# An antibody Fv against gamma-glutamylcyclotransferase

The binder covers a surface of a bacterial gamma-glutamylcyclotransferase made mostly of loops, where charged and polar side chains lie beside a few hydrophobic ones. Every structure and binding outcome here is computed, not measured.

Target sequence: MNSLFVYGTLAPGERNAHIMDGMTGTWQKASVRGKKFIKGWGRSKLAPGFFPDPNGDLVKGLIFRSNDLPAHWQRLDDFEGADYQRVEIEAILDTGELITTFIYRAVPRT

Starting binder: VH: QVQLQESGPGLVAPSQSLSITCTVSGFSLTSYYVNWVRQPPGKGLEWLGMIAIGGHTSYNSALKSRLSISKDNSKSQVFLKMNSLHTDDTARYYCAREDDLSFDYWGQGTTVTVSS VL: DIVLTQSPASLSASVGETVTITCRASGNIDEKLAWYQQKQGKSPQLLVYYAEYLDDGVPSRFSGSGSGTQYSLKINSLQPDDFGSYYCQHAAYVVTFGGGTKLEIK

Structure prediction before any mutation:
């Protein structure tokens, strides 16, 4: 699976868009089902978190597709850190088509 | 104890280049972005650019042809270079640590005067 | 690039009053806005991040609010130590500051 759904600062034009540099690919609008919290994750606890929920609301974002992703997953995992986990999720394209993609979900805090 | 300290030339002639060093302590340049901001006398804050953990840079669109930011992680130093100086570049120059889209620690700044 | 417009450019108020400073963005910034205080002759200091959260050590009489393109910093019960300049800031690929608001205490 050579795609990643982004809902935060990795998106084009956002603060951390440069983290996606070095990969050739395409961006497409999509949505995933779940809940997005504004804060509570990341080093400062400012960063947003997404929790998958098949009965949840649609959360808008972008899917990045690239055959270069397999060479970069470790670097992306390291960038996201321990507060996030890369998991599979079903995304809904604007066409209505369903695809399986990776996402960085928030790790629940205990 | 997070600290940033700028060191620069003070007085520089027009058309010459400016070099300022930001020395950091209490945190690693492998963990935080660093930004450069300037403030002309009596005026507001103007962002100049940043350097990311991995060395990626972004710059103020109006100034980017004259700016270069680099760093040496092992020396805990960030460098700002600005070419082709004008008297309008007279300002106090700051470096600041970025954490999650905001600048939580600032140096005390260094004044650079561009004058003949 | 996002443009931030602060108002007012300056204001005077008495100790004990409540004041509000506004910051308008040229497009939706999704609460990705910070506020800084700069006392005369000093470096800026972070007050508020993500539009509404106080940085550590900032007195609770400061509060931030807003969404979309409209944001505010409110200072309740002004103290003599509150005079200086205030700046809003947004970070995307590039960073932008508002033009600043100078607060004078009478």

Heavy- and light-chain residues carry the prefixes H: and L:, and unprefixed residues are the target's. Numbering is sequential along each chain, not an antibody scheme. Each candidate is made from the parent, the best design so far.

## 1. H:Met50 and H:Ser58

H:Met50 packs against Arg15, which H:Ser58 only grazes. What happens to predicted binding with glutamate in place of both?

It likely drops sharply, and no reliable pose emerges. Acids near an arginine look attractive, but these may sacrifice packing and crowd negative charge around Arg15, which already pairs with H:Glu98.

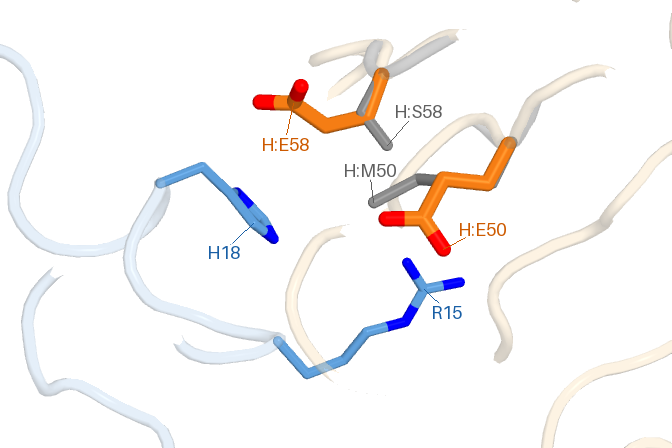
Glutamate in place of H:Met50 and H:Ser58, overlaid on the parent's pose near Arg15 and His18, with old side chains gray, new ones orange and target residues blue. These views use one predicted model apiece and draw its polar contacts as dashes; the text follows the consensus of the predictions, so the two can differ.

## 2. L:Tyr49 and L:Tyr93

Framework residue L:Tyr49 rests on Leu46, while L:Tyr93 hydrogen-bonds through its backbone to Gly13 and Arg15. Would the binder fare better or worse with methionine in place of L:Tyr49 and alanine in place of L:Tyr93?

Better, the prediction says, and this candidate becomes the parent. Alanine keeps the backbone bonds, which need no ring. Methionine still packs on Leu46, now joined by L:Tyr53. Its flexibility may help, but either substitution could be responsible.

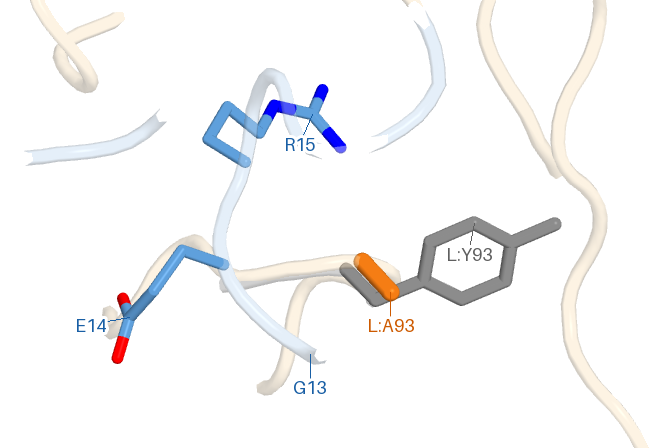
Alanine in place of L:Tyr93, with Gly13, Glu14 and Arg15.

## 3. H:Asn35 and L:Tyr50

H:Asn35 hydrogen-bonds to Arg15, and L:Tyr50 lies against Leu46. With serine in place of H:Asn35 and asparagine in place of L:Tyr50, is binding tighter or looser?

Neither; predicted binding is about the same, and the parent stays. Serine barely reaches Arg15, and asparagine only brushes Ile38 and Leu46. Neither original contact seems essential here.

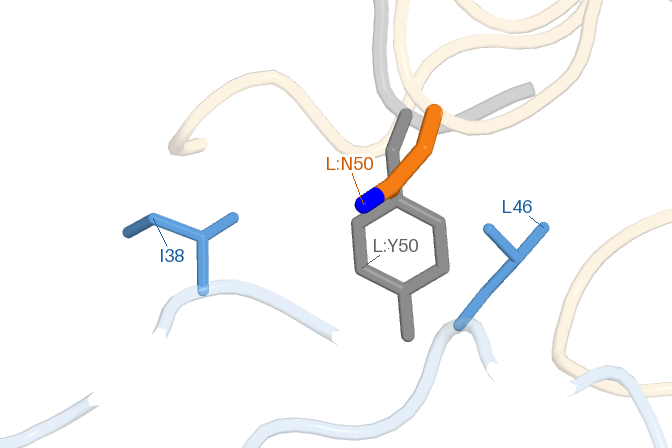
Asparagine in place of L:Tyr50, with Ile38 and Leu46.

## 4. H:Ala52 and H:Leu101

H:Ala52 skims His18, and H:Leu101 packs against Thr9 and Arg15. Which binds more tightly, the parent or a candidate with isoleucine in place of H:Ala52 and phenylalanine in place of H:Leu101?

The parent, by a wide predicted margin. The candidate finds no dependable pose. Both side chains grow, so crowding at either site is plausible.

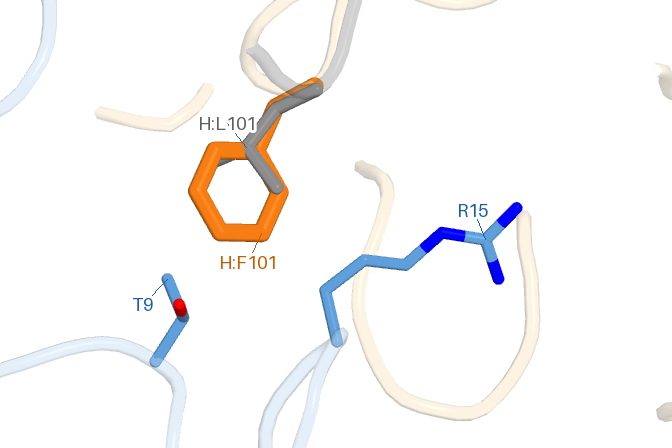
Phenylalanine in place of H:Leu101, overlaid on the parent's pose near Thr9 and Arg15.

## 5. L:Ala92

The backbone of L:Ala92 hydrogen-bonds to Arg15. How does a candidate with glycine in place of L:Ala92 compare?

It probably matches the parent, which is retained. The backbone bond survives, and L:Ala93 settles against Gly13. The methyl group apparently adds little.

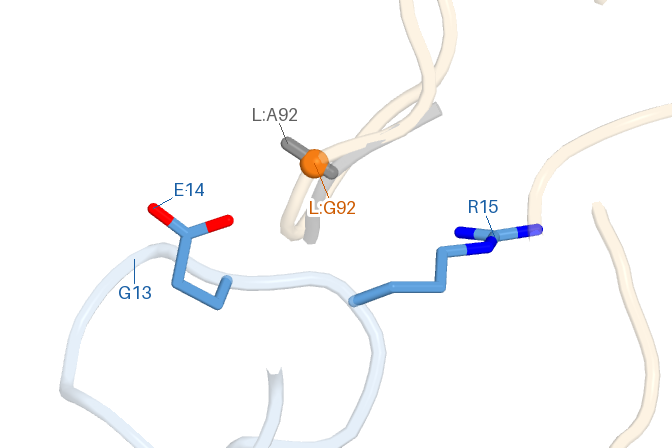
Glycine in place of L:Ala92, with Gly13, Glu14 and Arg15.

## 6. H:His56 and H:Asp100

H:His56 packs on His18, while H:Asp100 touches and hydrogen-bonds to Ser44. Is it true that tyrosine in place of H:His56 and proline in place of H:Asp100 change binding very little?

No; predicted binding improves, and both substitutions carry forward. Tyrosine keeps the His18 contact, proline packs on Leu46, and L:Tyr50 gains Ile38. The Arg43 contacts of H:Ser31, H:Tyr32 and H:Asp99 disappear. A nonpolar neighbor may suit Leu46 better than an acid does, though tyrosine could also explain the gain.

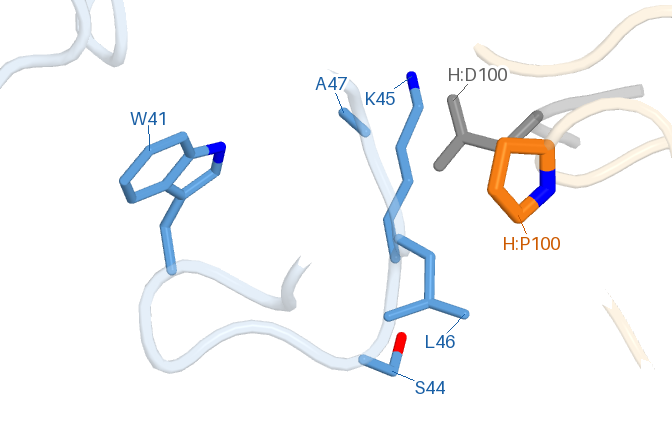
Proline in place of H:Asp100, with Trp41, Ser44, Lys45, Leu46 and Ala47.

## 7. L:Asp30 and L:Tyr53

L:Asp30 has no lasting target contact, and L:Tyr53 leans on Leu46. What happens with serine in place of L:Asp30 and aspartate in place of L:Tyr53?

Predicted binding falls steeply. Serine makes no steady contact either, while aspartate forms a salt bridge with Lys39 and H:Asp99 gains a hydrogen bond to Ser44. An exposed ion pair may be poor compensation for uncovering Leu46, although the serine could contribute.

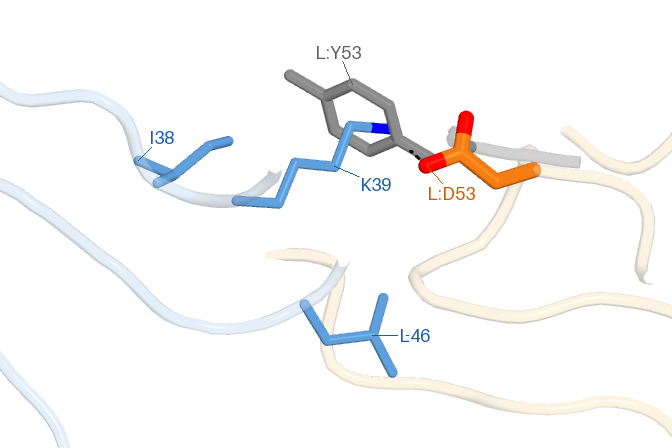
Aspartate in place of L:Tyr53, with Ile38, Lys39 and Leu46.

## 8. H:Glu98

H:Glu98 forms a salt bridge with Arg15. Would binding be better or worse with lysine in place of H:Glu98?

Far worse, according to the prediction, with no trustworthy pose. Reversing the charge presumably turns attraction to Arg15 into repulsion. Since nothing else changes, this points directly to the glutamate's importance.

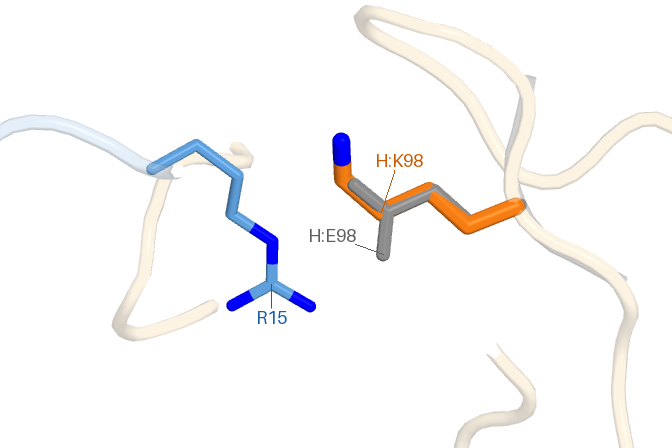
Lysine in place of H:Glu98, overlaid on the parent's pose near Arg15.

## 9. H:Tyr56 and L:Tyr50

H:Tyr56 packs on His18, and L:Tyr50 on Ile38 and Leu46. Does tryptophan in place of H:Tyr56, with arginine in place of L:Tyr50, tighten or loosen the grip?

It is expected to loosen it greatly. Tryptophan still meets His18, and arginine keeps Ile38 but loses Leu46. Asparagine was tolerated there with little contact, so the positive charge, or tryptophan's bulk, is a likelier cause than lost packing.

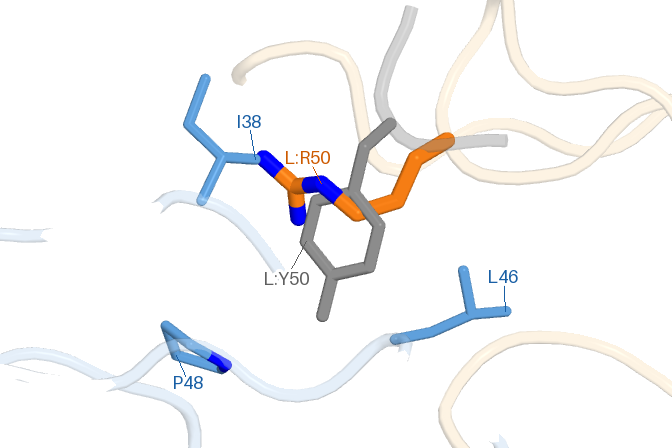
Arginine in place of L:Tyr50, with Ile38, Leu46 and Pro48.

## 10. H:Tyr33 and L:Tyr50

H:Tyr33 packs on Asn16 and hydrogen-bonds to it and His18, while L:Tyr50 covers Ile38 and Leu46. Which binds more tightly, the parent or a candidate with glutamate in place of H:Tyr33 and lysine in place of L:Tyr50?

The parent is predicted to be far ahead, and the candidate's placement is uncertain. Glutamate probably cannot reproduce the ring's fit, and lysine would bring charge to a hydrophobic patch. Either could be at fault.

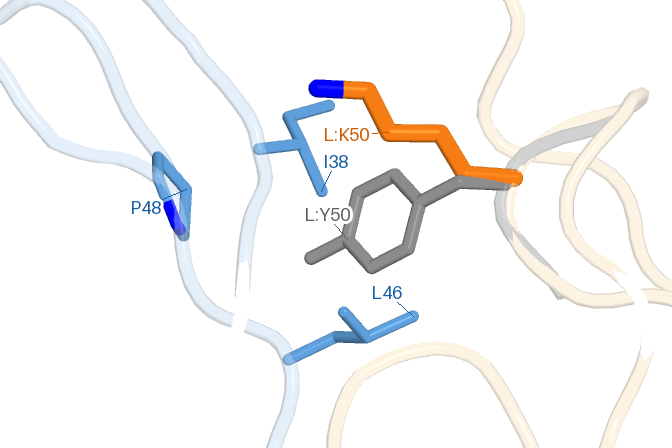
Lysine in place of L:Tyr50, overlaid on the parent's pose near Ile38, Leu46 and Pro48.

## 11. H:Asp99 and L:Val94

H:Asp99 lies against Lys45, and L:Val94 just reaches Arg15. How do phenylalanine in place of H:Asp99 and proline in place of L:Val94 affect the binder?

It probably performs far below the parent, and no convincing pose appears. Phenylalanine removes an acid beside a lysine, while proline might distort the loop whose backbone holds Arg15. Their effects cannot be separated.

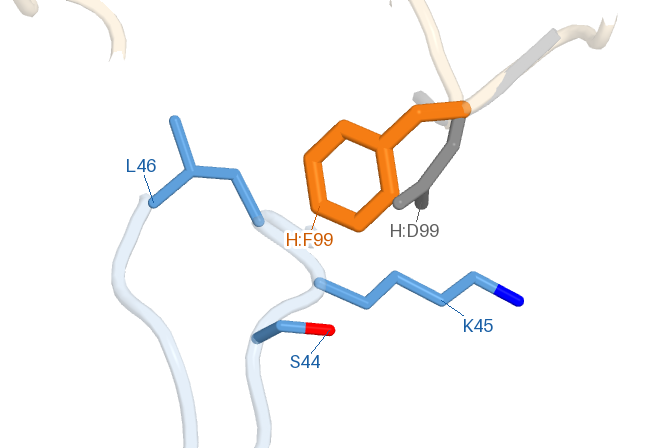
Phenylalanine in place of H:Asp99, overlaid on the parent's pose near Ser44, Lys45 and Leu46.

## 12. H:Tyr33

H:Tyr33 reaches both Asn16 and His18. Is it true that valine in place of H:Tyr33 makes little difference?

No; predicted binding deteriorates severely. Valine has no steady target contact, and new contacts between H:Asp99 and Ser44 do not compensate. Tyrosine's long ring and hydroxyl appear to be needed here.

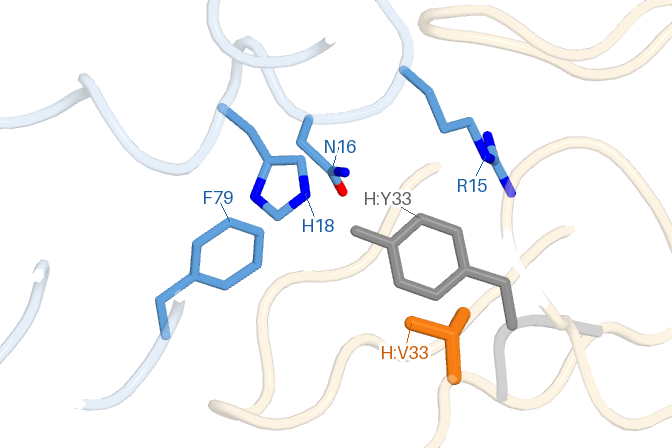
Valine in place of H:Tyr33, with Arg15, Asn16, His18 and Phe79.

## 13. H:Met50 and L:Tyr50

H:Met50 rests against Arg15, and L:Tyr50 against Ile38 and Leu46. What happens with glutamate in place of H:Met50 and leucine in place of L:Tyr50?

Binding likely falls a long way, with no reliable pose. Leucine seems chemically suited to its neighbors, so suspicion falls on the glutamate, shared with the first candidate but never tested alone.

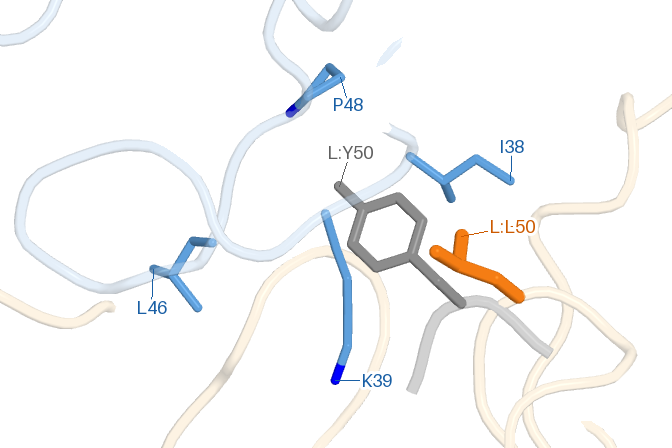
Leucine in place of L:Tyr50, overlaid on the parent's pose near Ile38, Lys39, Leu46 and Pro48.

## 14. L:Ala91 and L:Ala92

L:Ala91 grazes Arg15, and L:Ala92 bonds to it through the backbone. With tryptophan in place of L:Ala91 and lysine in place of L:Ala92, would the binder hold the target more or less firmly?

Less firmly, the model suggests. Tryptophan packs on Arg15, and lysine keeps the backbone bond while adding a salt bridge to Glu14. However, H:Leu101 trades Arg15 for Leu46, L:Tyr50 loses Leu46, and H:Asp99 and H:Pro100 gain contacts with Lys45 and Ser44, respectively. The added bulk may displace existing packing.

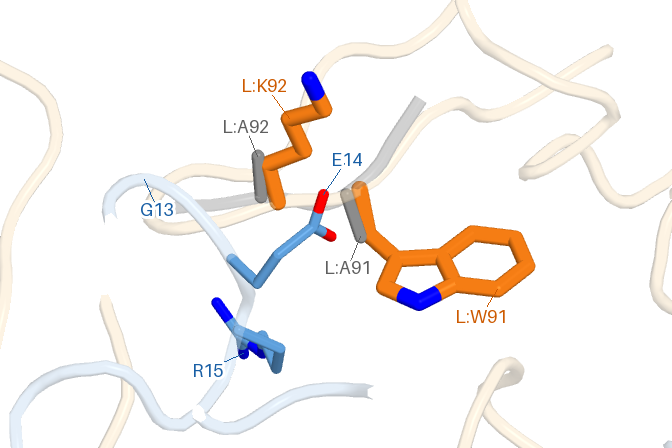
Tryptophan in place of L:Ala91 and lysine in place of L:Ala92, with Gly13, Glu14 and Arg15.

## 15. H:Tyr33 and L:Ala92

H:Tyr33 hydrogen-bonds to Asn16 and His18, and the L:Ala92 backbone to Arg15. With asparagine in place of H:Tyr33 and serine in place of L:Ala92, is binding tighter or looser?

Much looser, by prediction. Serine preserves the backbone bond and H:Asp99 bonds to Ser44, but asparagine scarcely reaches Asn16. Given the valine result, losing tyrosine is the likelier cause; a shorter polar side chain seems insufficient.

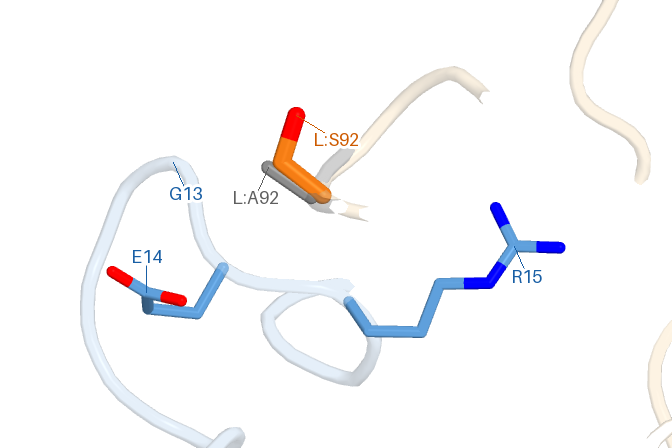
Serine in place of L:Ala92, with Gly13, Glu14 and Arg15.

## 16. H:Gly54

H:Gly54 makes no steady contact with the target. Which binds more tightly, the parent or a candidate with tryptophan in place of H:Gly54?

The parent, and the predicted gap is large. Tryptophan packs on His18, Ile19 and Phe79, so the contacts do not explain the loss. The loop may need a backbone shape that glycine adopts more easily.

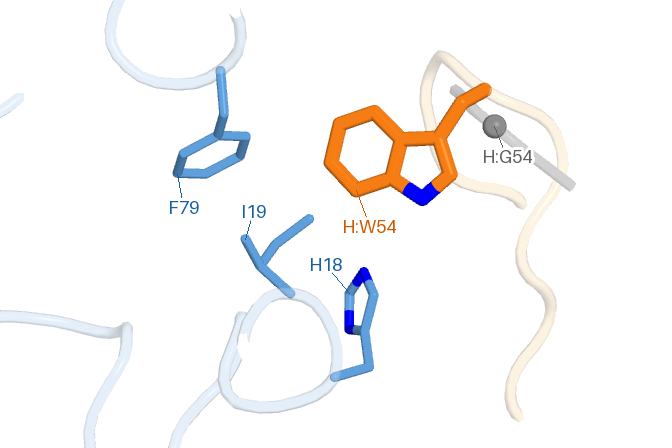
Tryptophan in place of H:Gly54, with His18, Ile19 and Phe79.

## 17. H:Pro100

H:Pro100 packs against Leu46. How does a candidate with alanine in place of H:Pro100 compare?

It probably outperforms the parent, and replaces it. Alanine keeps the Leu46 contact, and H:Asp99 packs on and hydrogen-bonds to Ser44, although H:Arg97 comes close to the like-charged Lys45. The Ser44 bond also occurs in poorer candidates, so it cannot be the whole story. Alanine may offer nonpolar contact without proline's backbone restraint.

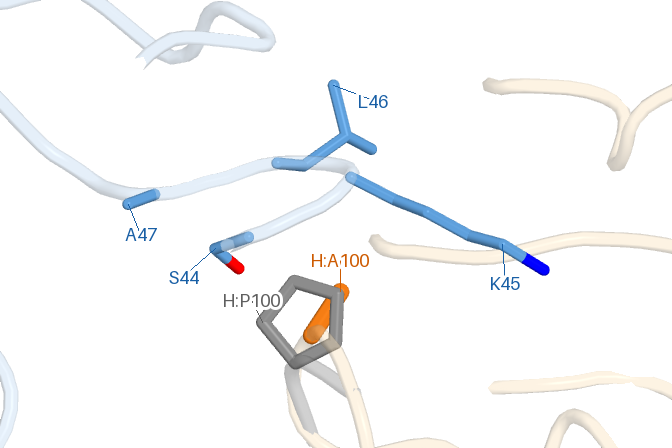
Alanine in place of H:Pro100, with Ser44, Lys45, Leu46 and Ala47.

## What this target wants

The best design overall carries L:Met49, L:Ala93, H:Tyr56 and H:Ala100. It has a confidently modelled interface and is predicted to bind far better than the start.

Final binder: VH: QVQLQESGPGLVAPSQSLSITCTVSGFSLTSYYVNWVRQPPGKGLEWLGMIAIGGYTSYNSALKSRLSISKDNSKSQVFLKMNSLHTDDTARYYCAREDALSFDYWGQGTTVTVSS VL: DIVLTQSPASLSASVGETVTITCRASGNIDEKLAWYQQKQGKSPQLLVMYAEYLDDGVPSRFSGSGSGTQYSLKINSLQPDDFGSYYCQHAAAVVTFGGGTKLEIK

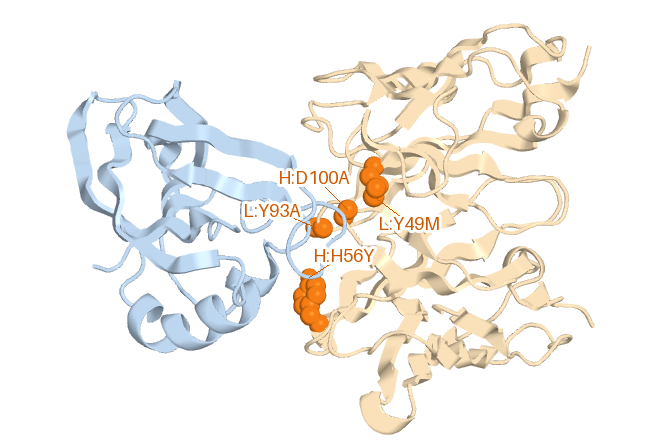
The final complex, with the target pale blue, the binder pale orange and side chains that differ from the start as orange spheres.

The predictions favor enclosing Arg15 with an acid at H:98, hydrophobic packing from H:Met50 and H:Leu101, and backbone hydrogen bonds from L:92 and L:93, where small residues suffice. They favor tyrosine at H:33 for Asn16 and His18, with another ring at H:56 against His18.

Around Leu46 they favor uncharged packing from L:Met49, L:Tyr50, L:Tyr53 and a small nonpolar residue at H:100. In the final model, H:Asp104 and L:Asp55 pair with Lys45, H:Asp99 holds Ser44 and Lys45, and L:Lys32 pairs with Glu14.

The clearest things to avoid are a positive charge at H:98, a shorter side chain at H:33 and bulk at H:54. Paired substitutions also caution against an acid at H:50, charges beside Leu46 and larger side chains around Arg15, even when they add contacts.